# A nanobody against a DUF4267 protein

The target was a DUF4267 domain-containing protein from Bacteroidota. Its site combined a largely hydrophobic helical surface with an adjoining loop.

Target sequence: MKKPIDAKTHGIIDYVFGGIQLIGPSLAGLNKEARVTYQMLSAAFTGVNVLTDTPVGLKKVLSMKAHQTADITFLAGMAALTASGMIKNDKKALAFHLGLLGLSAVNYLLTDYSDNAAQKEIESEF

Starting nanobody (VHH), 114 residues: QVQLQESGGGLVQAGGSLRLSCAASGSISIFAAMGWYRQAPGKQREFVAISIVGFIDYAGSVKGRFTISRDNAKNTVYLQMNSLEPEDTAVYYCNVFQGLKDYWGQGTQVTVSA

This is the structural model for those sequences.
């Protein structure tokens, strides 16, 4: 049974997560340290997505396997960040962080990262 | 504005090695992608290698033989090219991608003789 999230959908979701990381902390009233941290994560995360070979990537030079490596690294970093003072000692930051971490983990687990999914999507458009 | 200068090209026999360098001047973001492309005569420019925020990928034809590395303190990207083949003969271009714009160097010629 194939996983339900293909390369195109994953790329769209990643742009949404990038936007949430960029703007969401300010809208939720999070502390400055958390806001800056998420802005840096947004820049790195979105930069990887822009370069990934998906229908919504702009430059399409990173394989979905390289993107998968970036996603698991991001998840590991997010998990570790949970223990930081800026997250654990601020109830709003903790709630925001755990929600985003959970959604990111679901997106990771449900995505089909096979090289063929990205290639098939590109070929079907022609 | 970003300016790029490649070096390290030359003539080498098949099986040999070369190391390309590309120094970038100007303001380079830590989130910029830096990479290498190449263009053989009569062909379109093709992707070779890229580095962004510590993540690396290669074209299938060079994987295992070429290694990209990056020194952010010097705004410099390198391409170590091992086990060179005549098919690797091309002008190699450094690329920086930031702010949704591509910046290109002038290119350095790599020629691999049989």

Numbering runs sequentially along each chain and follows no antibody scheme. At the outset, the binder's Phe31 in CDR1 and Ile52, Val53 and Phe55 in CDR2 lay against the helices. Its Tyr37, Phe47, Ile50, Asp57, Phe97 and Asp102 met the target loop between Lys59 and Ser63.

Every structure here, like every gain, loss or tie, was computed rather than measured. Each trial mutated the template, meaning the best design up to that point, and only an improvement replaced it.

## The target loop and neighbouring helices

In trial 1, F31L + D57P sharply reduced predicted target engagement relative to the starting design. Binder Phe31 had rested on target Met40, Ala43 and Ala44, while binder Asp57 had hydrogen-bonded to target Ser63. The variant could not be placed reliably. Leucine offers less surface than phenylalanine, and proline cannot supply aspartate's hydrogen bonds, so either mutation could have been responsible.

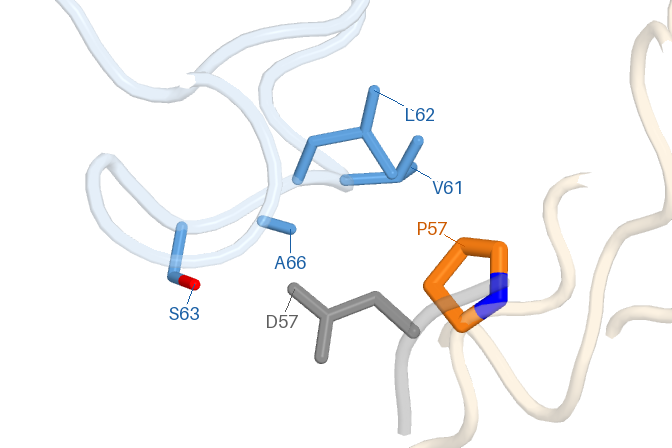
D57P beside target Val61, Leu62, Ser63 and Ala66, with the old side chain gray, the new one orange and target residues blue. Only one of the repeated predictions is pictured each time, with dashes for its possible hydrogen bonds; the text follows the consensus of the predictions, so the two can differ.

When I50V + N95D was introduced in trial 2, the computed verdict for binding was improvement. In CDR3, Asn95 had only grazed target Lys59, whereas Asp95 formed a salt bridge with it. In CDR2, Val50 kept the contact with target Val61 and added Leu62. Charge pairing seemed the likelier explanation, although neither mutation was tested alone. Both entered the template.

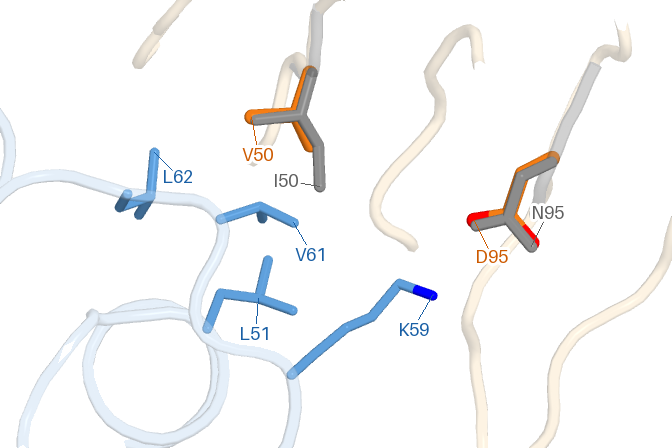
I50V + N95D with target Leu51, Lys59, Val61 and Leu62.

On the prediction for trial 3, I52L + I56V made binding much weaker. Binder Leu52 retained isoleucine's contacts with target Gly47 and Leu51 and also reached Val48, while binder position 56 only brushed target Ala66 before and after. These contacts did not explain so large a loss.

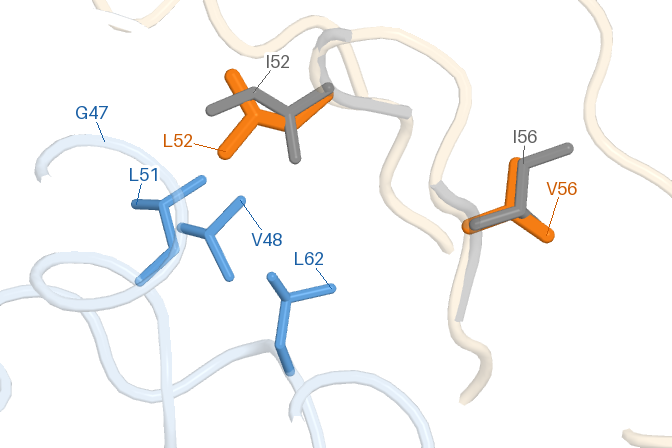
I52L + I56V with target Gly47, Val48, Leu51 and Leu62.

Per the model, V53I in trial 4 probably impaired recognition of the target. The larger CDR2 side chain stayed on target Ala44 and extended to Val48, which binder Phe55 now touched as well. The cause was unclear, but extra hydrophobic contact evidently did not guarantee a better design.

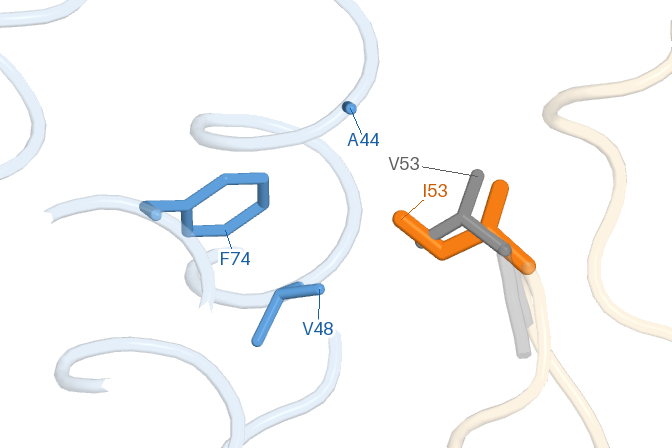
V53I with target Ala44, Val48 and Phe74.

With F31G + D95L in trial 5, the modelled association seemed to deteriorate severely, and no dependable pose emerged. Glycine removed the ring that had covered target Met40, Ala43 and Ala44, and leucine removed the charge paired with target Lys59. Hydrophobic and ionic interactions were given up together, so their costs could not be separated.

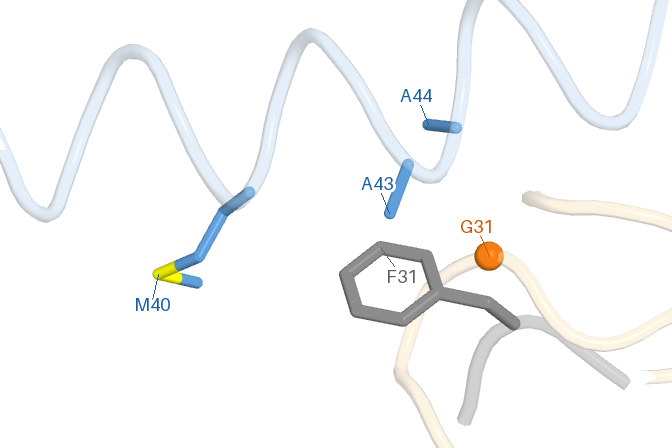
F31G with target Met40, Ala43 and Ala44.

Trial 6 put V50F + L100R on the binder, and predicted affinity fell far below the template's. Binder Val50 had nestled against target Val61 and Leu62, whereas Leu100 in CDR3 had scarcely reached target Leu58. The variant's position was uncertain. A bulky ring may have crowded the target loop, though the new arginine could also have contributed.

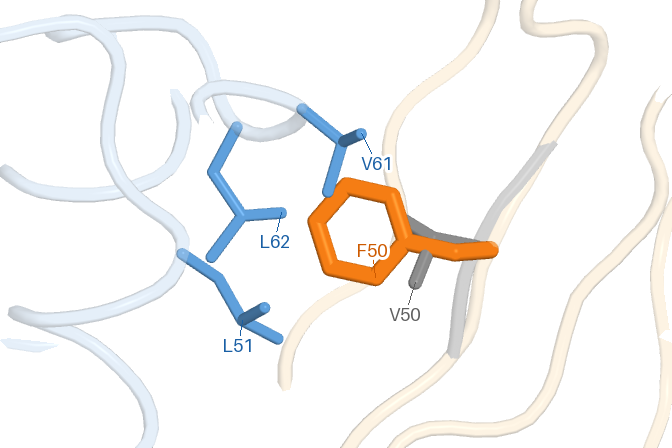
V50F laid onto the earlier design's pose, with target Leu51, Val61 and Leu62.

## Around target Ala70 and Lys59

The effect of F31L + F55W in trial 7 was a steep drop in predicted engagement. Binder Phe31 had covered the patch around target Ala43, and binder Phe55 had lain on target Thr69, Ala70 and Thr73. Neither replacement could be located with confidence. The recurrence of F31L cast suspicion on it, but tryptophan might also have been too large.

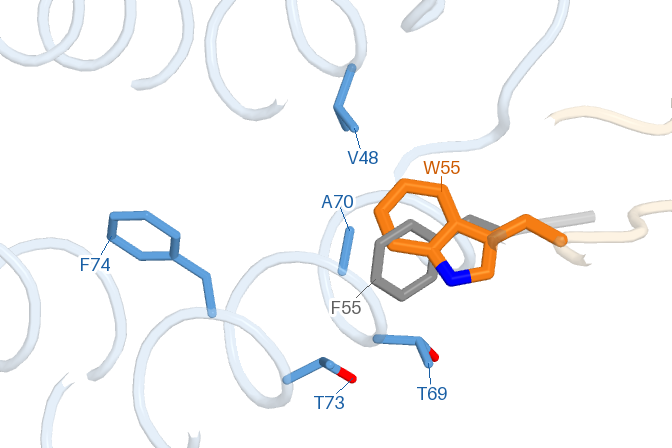
F55W with target Val48, Thr69, Ala70, Thr73 and Phe74.

When F55L was introduced in trial 8, the computed verdict for binding was essentially no change. Leucine kept target Thr69 and Ala70, gave up Thr73 and picked up Val48 and Leu62. This CDR2 position apparently did not need an aromatic ring, but without a gain the template kept Phe55.

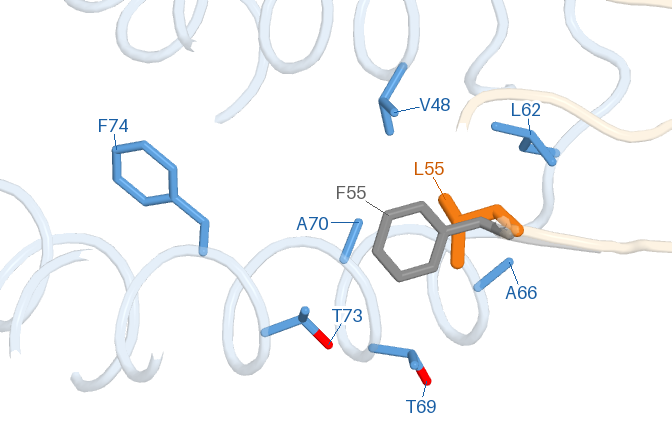
F55L with target Val48, Leu62, Thr69, Ala70 and Thr73.

On the prediction for trial 9, F97V weakened binding greatly. Phe97 in CDR3 had spanned the target's Val50, Leu51 and Lys59, linking helix and loop, and with valine no convincing complex remained. A short, branched side chain probably could not cover that distance.

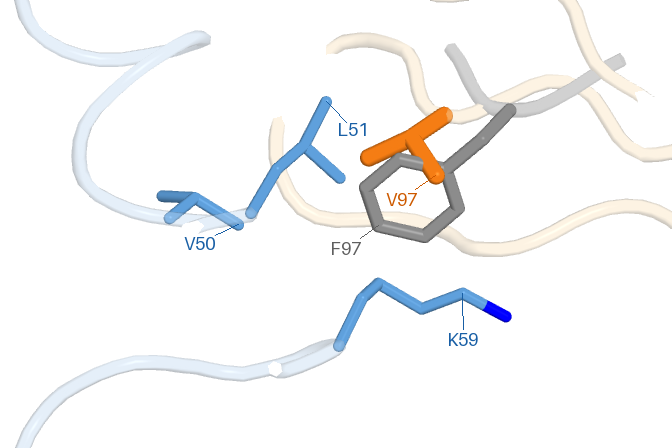
F97V with target Val50, Leu51 and Lys59.

Per the model, D95Y in trial 10 probably impaired recognition severely. Tyrosine could not replace the salt bridge from binder Asp95 to target Lys59, and the binder's placement became unreliable. This single mutation supported the case for a small acidic residue here, although it did not distinguish lost charge from added bulk.

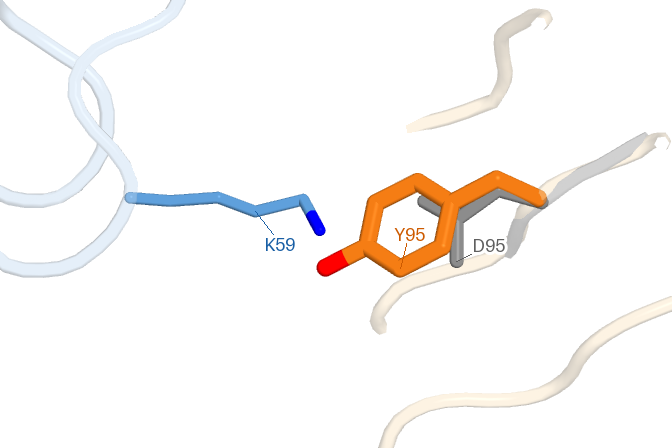
D95Y laid onto the earlier design's pose, with target Lys59.

With F55V in trial 11, the modelled association seemed to improve. Valine stayed on target Ala70 but exchanged Thr69 and Thr73 for Leu62 and Ala66. Since leucine had also reached Leu62 and merely tied, the advantage may have come from valine's compact fit near Ala66. Val55 was carried forward in the template.

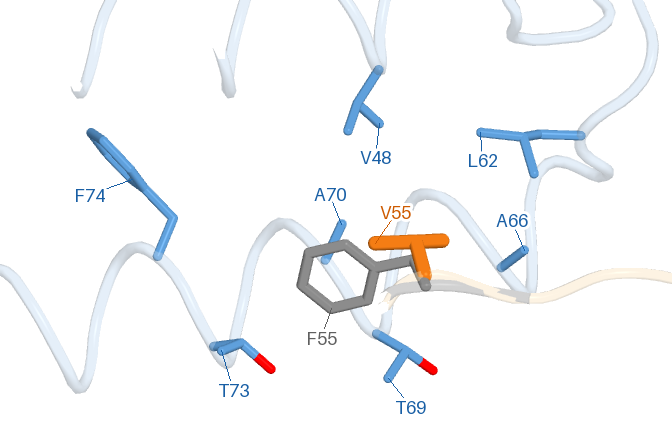
F55V with target Leu62, Ala66, Thr69, Ala70 and Thr73.

## The helical face at target Gly47

Trial 12 put I52F + F97Y on the binder, and predicted affinity rose above the template's. Where binder Ile52 had touched target Gly47 and Leu51, Phe52 also covered Ala44 and Val48. Binder Ala33 gained contact with target Leu51, while binder Tyr97 kept phenylalanine's contacts with target Leu51 and Lys59. Glycine leaves a shallow hollow on a helix, which plausibly suited a flat ring, but the credit belonged to the pair. Both mutations joined the template.

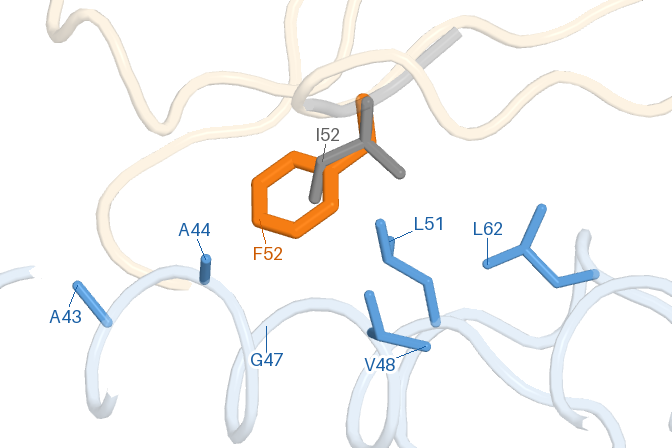
I52F with target Ala44, Gly47, Val48 and Leu51.

In trial 13, F52L reduced predicted engagement relative to this new template. Leucine held on to target Gly47, Val48 and Leu51 but no longer reached Ala44, and binder Ala33 lost its contact with target Leu51. This isolated position 52 and suggested that the ring's breadth mattered beyond simple hydrophobicity.

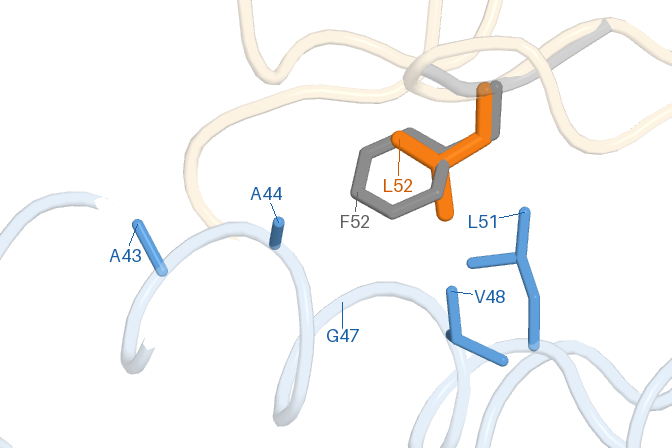
F52L with target Ala43, Ala44, Gly47, Val48 and Leu51.

## The loop at target Ser63

When D57V was introduced in trial 14, the computed verdict for binding was severe impairment. Asp57 in CDR2 had lain against target Leu62 and Ala66 and hydrogen-bonded to both the backbone and side chain of Ser63. Valine retained only the Leu62 contact. Similar in size but nonpolar, it probably left the serine's polar groups without a partner.

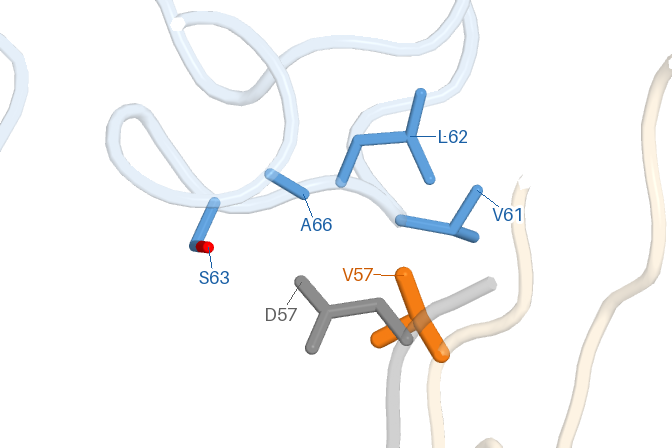
D57V with target Val61, Leu62, Ser63 and Ala66.

On the prediction for trial 15, D57T made binding far weaker. Threonine merely skimmed target Val61, Leu62, Ser63 and Ala66, reproducing neither aspartate's packing nor its hydrogen bonds. Polarity alone appeared insufficient, perhaps because a hydroxyl lacks the reach and charge of a carboxylate.

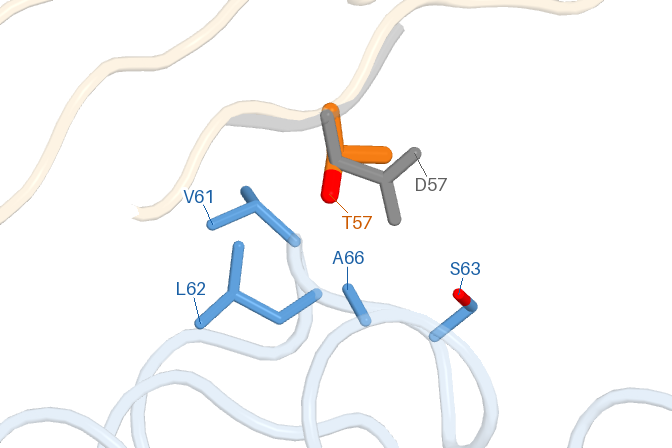
D57T with target Val61, Leu62, Ser63 and Ala66.

Per the model, V50P + D57I in trial 16 probably did major harm to recognition, leaving no trustworthy pose. Isoleucine could not maintain the hydrogen bonds to target Ser63. Proline replaced a binder valine that had touched target Val61 and may have distorted its strand, though the earlier results suggested that losing Asp57 could have sufficed.

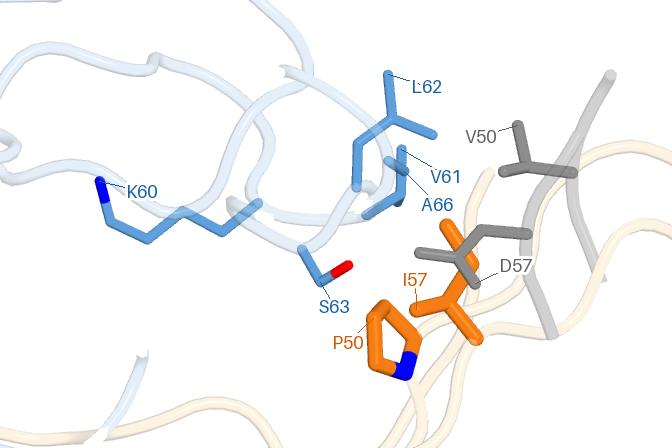
V50P + D57I with target Lys60, Val61, Leu62, Ser63 and Ala66.

With D57N + L100G in trial 17, the modelled association seemed to deteriorate. Binder Asn57 stayed against target Leu62 but hydrogen-bonded to the backbone of Val61 instead of to Ser63. Binder Gly100 lost leucine's glancing contacts with target Val50 and Leu58. The decline was milder than with valine or threonine at 57, possibly because asparagine preserved aspartate's shape, but the glycine's share was unknown. The template stayed as it was.

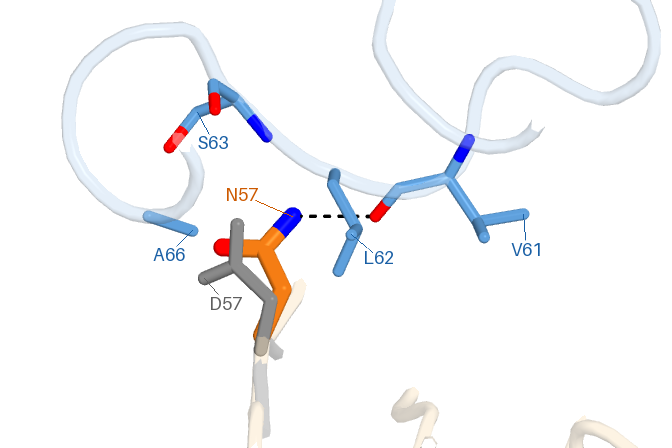
D57N with target Val61, Leu62, Ser63 and Ala66.

## The interface as a whole

The best design came from trial 12 and carried I50V + I52F + F55V + N95D + F97Y. It was predicted to be far better than the starting nanobody.

Final sequence: QVQLQESGGGLVQAGGSLRLSCAASGSISIFAAMGWYRQAPGKQREFVAVSFVGVIDYAGSVKGRFTISRDNAKNTVYLQMNSLEPEDTAVYYCDVYQGLKDYWGQGTQVTVSA

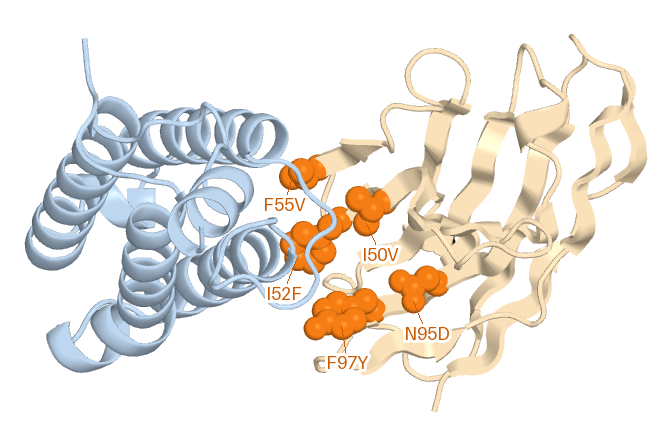
The final complex, with the target pale blue, the binder pale orange and side chains that differ from the start as orange spheres.

On the helical surface, the predictions favored broad aromatic side chains: binder Phe52 over target Gly47, and phenylalanine or tyrosine at binder position 97 against target Leu51 and Lys59. Keeping binder Phe31 on target Met40, Ala43 and Ala44 also looked prudent, although it was never mutated alone. Near target Val61 and Leu62, they favored compact valines at binder positions 50 and 55, with the evidence clearer for 55.

At the loop's polar groups, the predictions favored carboxylates. Binder Asp57 paired with target Ser63, while binder Asp95 joined the unmutated Asp102 and Tyr37 around target Lys59. They argued against replacing Asp57 or Asp95 with neutral residues, shrinking position 97 to valine, or placing leucine at 52 or isoleucine at 53. Large rings at 50 and 55 were also suspect, though these were tried only alongside other mutations.